# Nanobody mutations against ribosomal protein bS16

The starting design was a 120-residue nanobody that sat against a largely helical surface of bS16, a small ribosomal subunit protein from Bdellovibrionales. All structures and binding effects here are predictions, and none of the binders was made or tested.

Target sequence: MVVIRLARFGKKHLSLYRVTVADQKYAATGRYLEIVGHFNQIPKGKDVGLTLKMDRVNHWIKLGAKPTERVMGLIRKYEKTEQKT

Starting nanobody: QVQLQESGGGLVQAGGSLRLSCAASGSTSSINRFGWYRQAPGKEREFVAGILLKTITVYADSVKGRFTISRDNDTVYLQMNSLKPEDTAVYYCAAASRGYSFKESEFDYWGQGTQVTVSS

Here is the predicted structure of the unmutated complex.
């Protein structure tokens, strides 16, 4: 089953994540099909904390990929910050 | 405790358009997705379109390119263009607060339905 999930990366004490599309049977930091975003849980200064390729996320969900609850929360966050006047 | 009320159904000629609305009321803050289903006489209810969060949309193959689902806060819409007689059915709005899928069994809340009749 294909899932959209967070994969921690970088140094162990850093809260840096890739948003990945992967087969559920592989480890979260292992084999993946596509990277569709990045999440820095503790951004500093003017660091961008969340990026999502929403066209790719939408594509995979339409094909039946299962987003985790953490990924659902990030999509909500992204949708709020992309509202412009 | 969510109530859904559909509106906008009616009689229309083939090739015409209708816009269905579904207003959600009650404890709506946790709703993360809406779906439209339809049931023709003598058939099982079938998925038409769904929207997850604000922007993630899914359509049944039979309506792609003709129907558009959209959401504005707690109101969801189904714009139906180029209607065909086979689109004649009762259309149901559904909502869910947990999960991600558009399986009928995952929807917790259902409206009463609105009749759409497409004449030739």

Numbering runs sequentially along each chain and follows no antibody scheme. CDR2 supplied most of the starting interface. Its L52, L53 and I56 covered a hydrophobic patch formed by target M54, I61, M72 and I75, while its K54 and T55 hydrogen-bonded to target E79. Binder V58 lay against target K62, and Y100 in CDR3 rested on target loop residues K66 and P67. This design was the first reference, meaning the best design so far, on which new mutations were made and judged.

## L52W+K54L

Predicted affinity was lower with L52W+K54L in CDR2. Binder L52 had contacted target I61 and M72, and K54 had lain against target E79, but the double mutant could not be placed reliably. Tryptophan may have been too bulky, although the effects of the two mutations could not be separated.

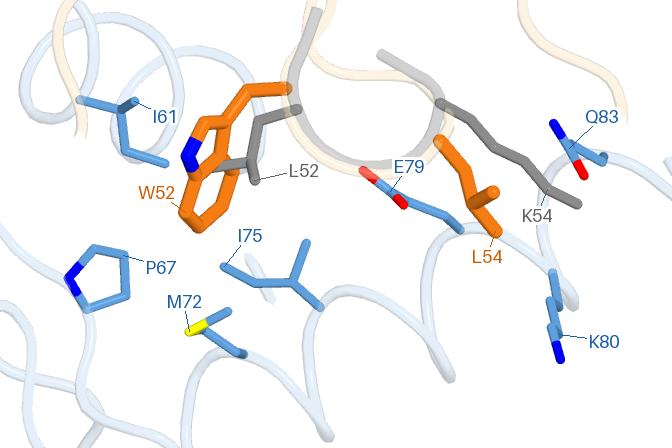
L52W+K54L near target I61, M72 and E79, with old side chains in gray, new ones in orange and target residues in blue. Throughout, dashed lines are the polar contacts of just the one model drawn; some don't hold up in repeat predictions, and the text doesn't count them.

## T55S

T55S in CDR2 left computed binding about the same and was not kept. Serine retained both the backbone and side-chain hydrogen bonds to target E79, suggesting that threonine's methyl group added little.

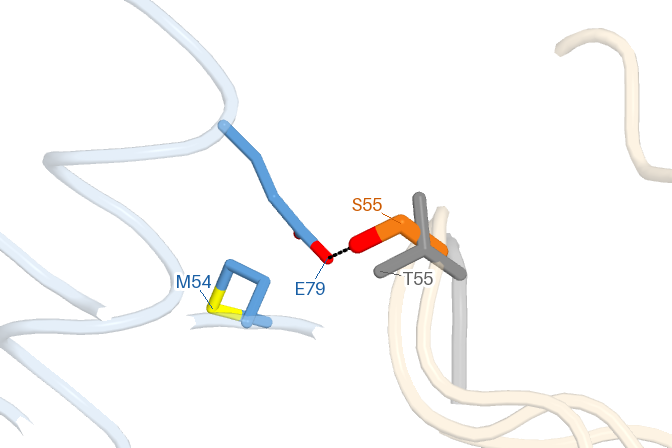
T55S beside target M54 and E79.

## T57S

The calculation disfavored T57S in CDR2. Threonine had only grazed target N58 and K62, yet the serine variant had no dependable pose. Such light contacts did not explain the loss.

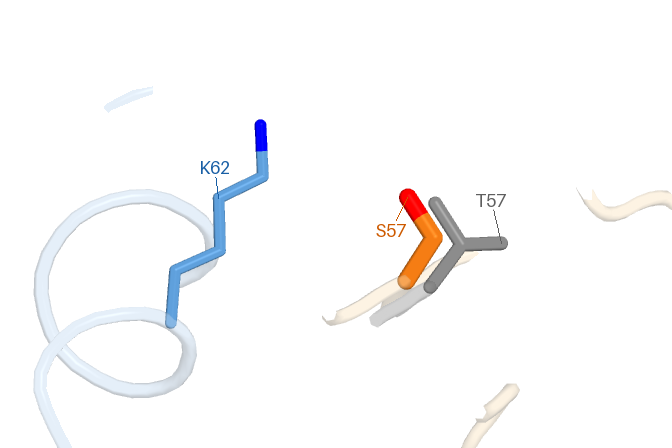
T57S with target K62.

## I56Q+Y100S

Combining I56Q in CDR2 with Y100S in CDR3 had a negative predicted effect. Binder I56 had packed against target M54, I61 and I75, and Y100 against target K66 and P67. With both replaced, the binding mode was uncertain. A polar amide on the hydrophobic patch, the missing aromatic ring, or both could have been responsible.

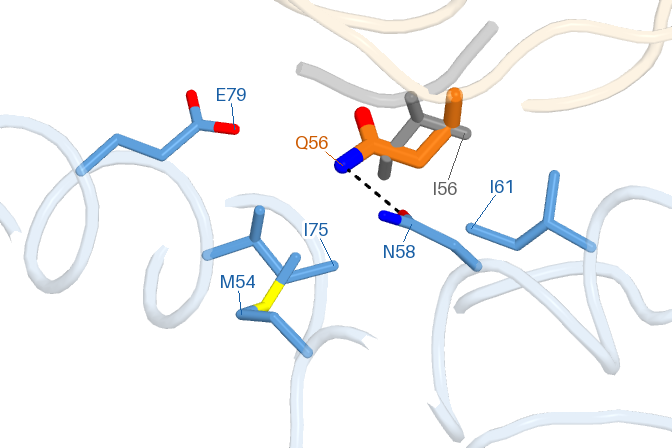
I56Q among target M54, N58, I61 and I75.

## I56A

Computed binding went down with I56A alone, and no clear pose emerged. Alanine was probably too short to fill the space that isoleucine had occupied among target M54, I61 and I75.

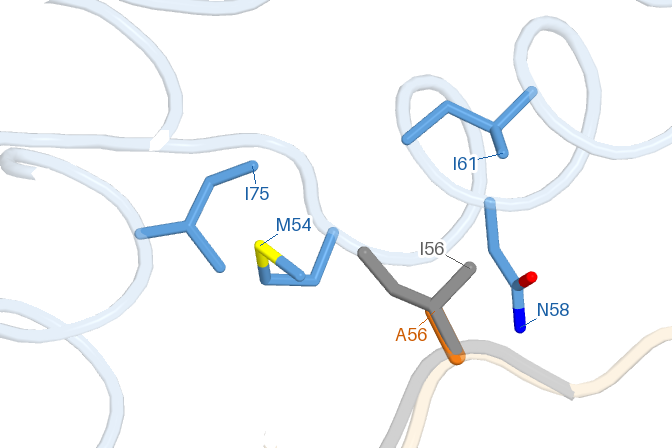
I56A laid onto the earlier design's pose, near target M54, N58, I61 and I75.

## T57K

T57K made no appreciable difference to predicted affinity. Lysine only brushed target N58. Elsewhere, target K62 gained a backbone hydrogen bond with binder Y59 and a salt bridge with binder D61, but these brought no net benefit. The starting design remained the reference.

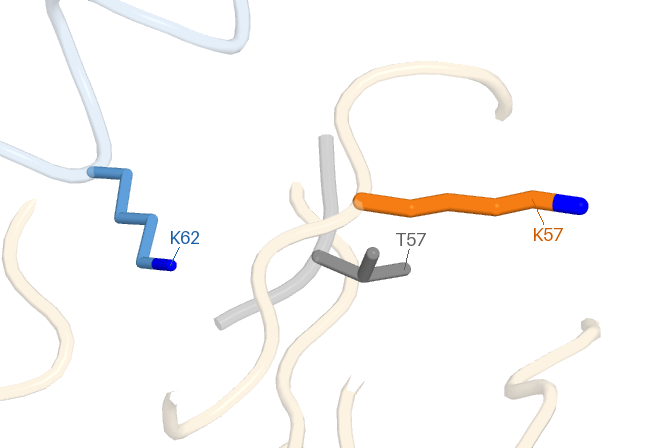
T57K next to target K62.

## V58Q

Predicted affinity increased with V58Q in CDR2, and this design became the reference. Glutamine lay against target K62 as valine had, while neighboring binder T57 gained a backbone hydrogen bond to target N58. The longer, polar side chain may have suited the lysine's surroundings and let the adjacent backbone settle closer.

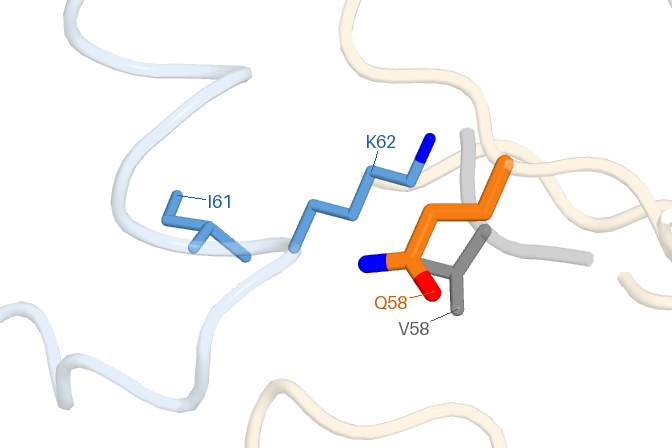
V58Q alongside target I61 and K62.

## L53G

L53G in CDR2 was strongly disfavored by the calculation. Leucine had touched target M72, I75 and R76, and without it the nanobody found no well-defined position. Glycine removes the side chain and loosens the backbone, either of which could have been costly.

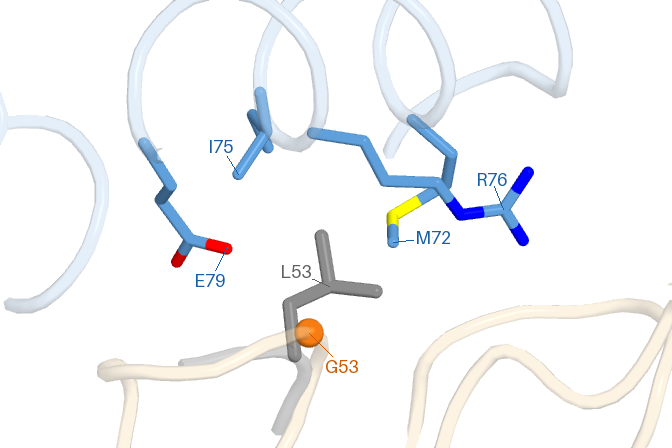
L53G facing target M72, I75 and R76.

## L52R

With L52R, computed binding went down sharply. Leucine's packing against target I61 and M72 gave way to an unreliable pose. Arginine likely fitted this nonpolar spot poorly in both charge and length. The earlier design containing tryptophan was also consistent with a limit on size.

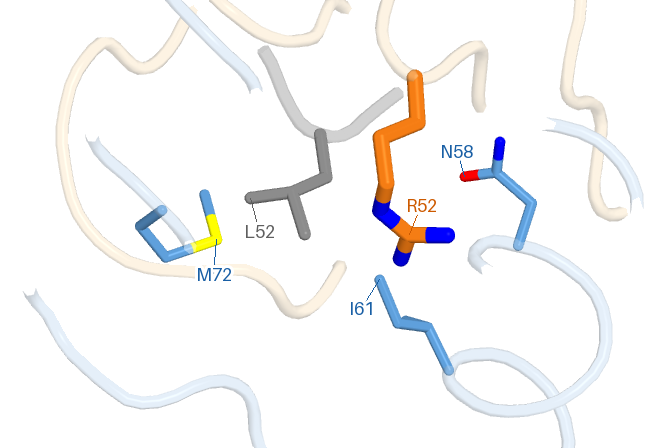
L52R near target N58, I61 and M72.

## L53M

The predicted effect of L53M was negative. Methionine reached the same target residues as leucine, M72, I75 and R76, so the contacts alone did not account for the drop. Taken with the glycine result, this suggested that leucine's branched shape filled the site better than a flexible chain or none at all.

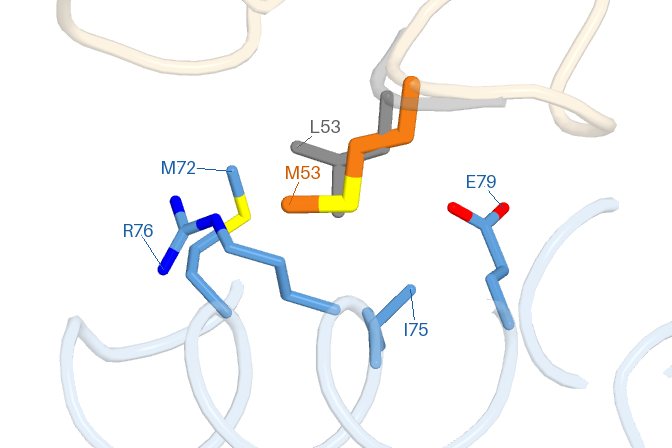
L53M with target M72, I75 and R76.

## I56L

Predicted affinity was much higher with I56L, which joined V58Q in the new reference. Isoleucine had contacted target M54, N58, I61 and I75, and leucine kept these except for I61. The gain therefore did not come from additional partners. Moving the branch point away from the backbone may have allowed a more comfortable fit while preserving the hydrophobic bulk that alanine and glutamine lacked.

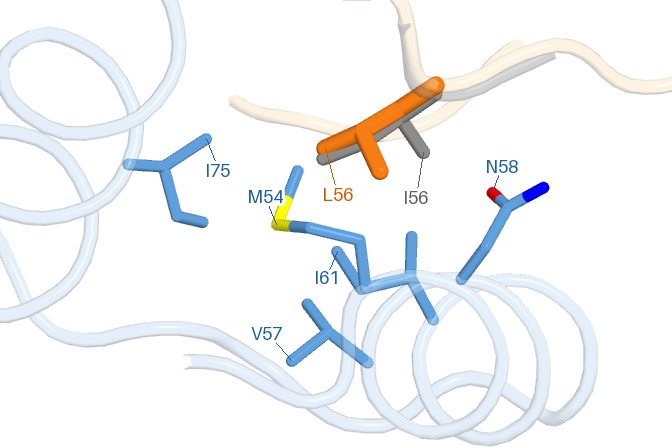
I56L among target M54, N58, I61 and I75.

## T55L

T55L had a large negative predicted effect. Leucine packed against target M54 and E79 and kept the backbone hydrogen bond to E79, but the side-chain hydrogen bond was lost. Since serine had been tolerated, a hydroxyl able to bond to the carboxylate appeared to be the important feature.

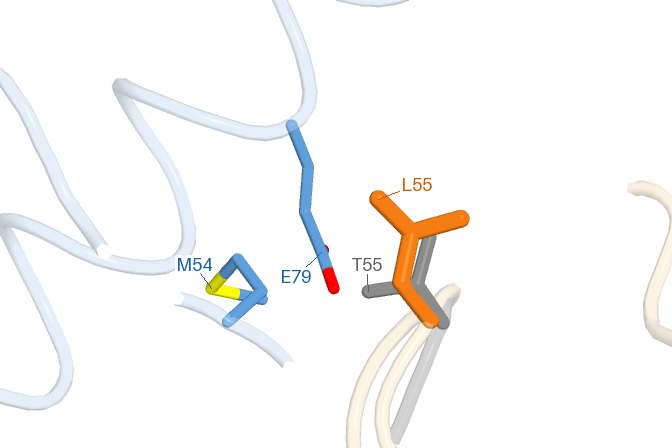
T55L beside target M54 and E79.

## T57K on V58Q+I56L

On the updated reference, T57K again left predicted affinity essentially unchanged and was not carried forward. Both threonine and lysine bonded to target N58 through the backbone, which probably explained why the exchange mattered little.

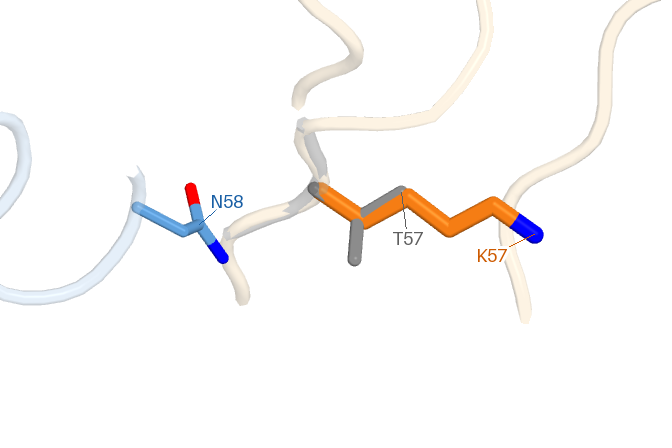
T57K next to target N58.

## Q58E

Predicted affinity decreased steeply with Q58E. Glutamine had rested on target K62, whereas the glutamate variant could not be positioned with confidence, despite the apparent opportunity for a salt bridge. Both valine and glutamine were neutral, so the cost of partly burying a charge was one possible cause.

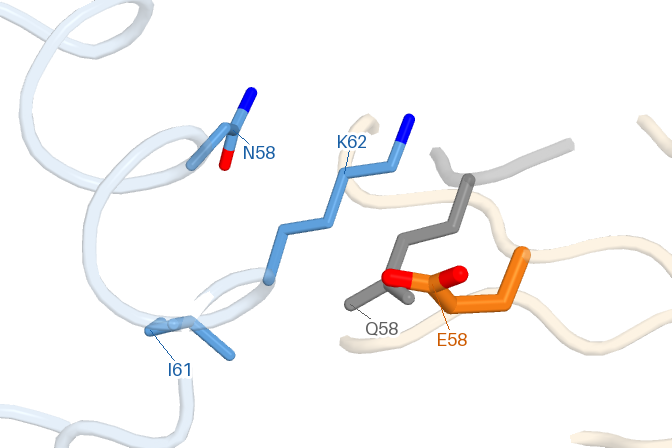
Q58E near target N58, I61 and K62.

## N32R+K54Y

The calculation favored N32R+K54Y, and both mutations entered the reference. In CDR1, N32 had hardly reached target M72, whereas arginine packed against it and formed a salt bridge with target E69. In CDR2, Y54 kept lysine's packing and backbone hydrogen bond with target E79 and added contact with target R76. The new charge pair and the ring beside an arginine were both plausible contributors, but neither mutation was tried alone.

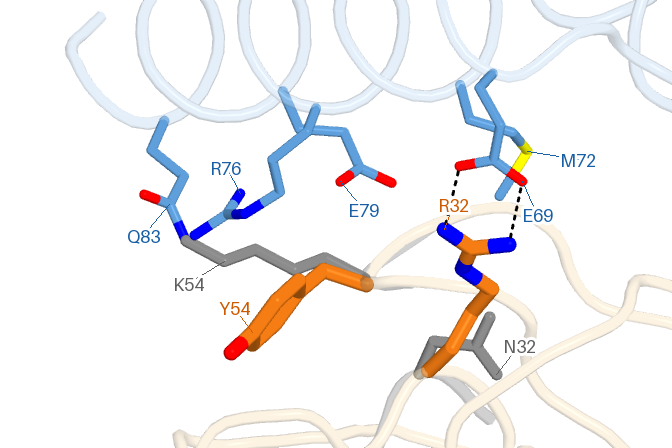
N32R+K54Y with target E69, M72, R76 and E79.

## Y54F

Computed binding held about level with Y54F, so the reference kept tyrosine. Phenylalanine no longer packed against target E79, but retained the backbone hydrogen bond to it and the contact with target R76. The tyrosine hydroxyl thus seemed dispensable.

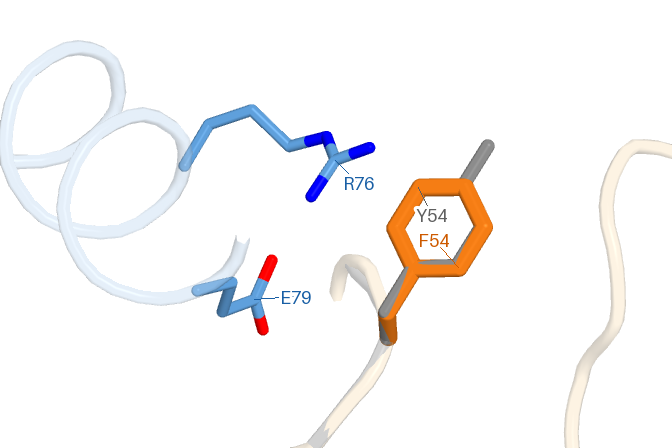
Y54F beside target R76 and E79.

## Final design: N32R+K54Y+I56L+V58Q

The best design overall carried N32R+K54Y+I56L+V58Q. Its predicted affinity was much higher than that of the starting design, and its interface was modelled with confidence.

Final sequence: QVQLQESGGGLVQAGGSLRLSCAASGSTSSIRRFGWYRQAPGKEREFVAGILLYTLTQYADSVKGRFTISRDNDTVYLQMNSLKPEDTAVYYCAAASRGYSFKESEFDYWGQGTQVTVSS

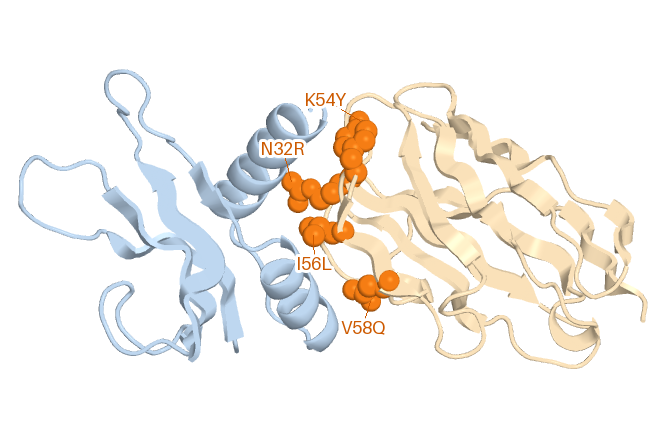
The final complex, with the target in pale blue, the binder in pale orange and side chains that differ from the start as orange spheres.

## What the predictions favored against bS16

The predictions favored a CDR2 with leucines at 52, 53 and 56 covering the patch of target M54, I61, M72 and I75. Around this core, they favored a small hydroxyl-bearing residue at binder position 55 for target E79, and a neutral glutamine at binder position 58 against target K62. Binder position 57 bonded to target N58 through its backbone and accepted threonine or lysine.

Arginine at binder position 32, paired with target E69, was favored together with an aromatic ring at binder position 54 beside target R76. Binder Y100 covered target A65, K66 and P67 and hydrogen-bonded to the backbone of target G64, although its own contribution was never isolated.

On the binder, the calculations argued against shrinking 53 or 56, and against arginine at 52, methionine at 53, leucine at 55, serine at 57 and glutamate at 58. L52W+K54L and I56Q+Y100S were disfavored as pairs.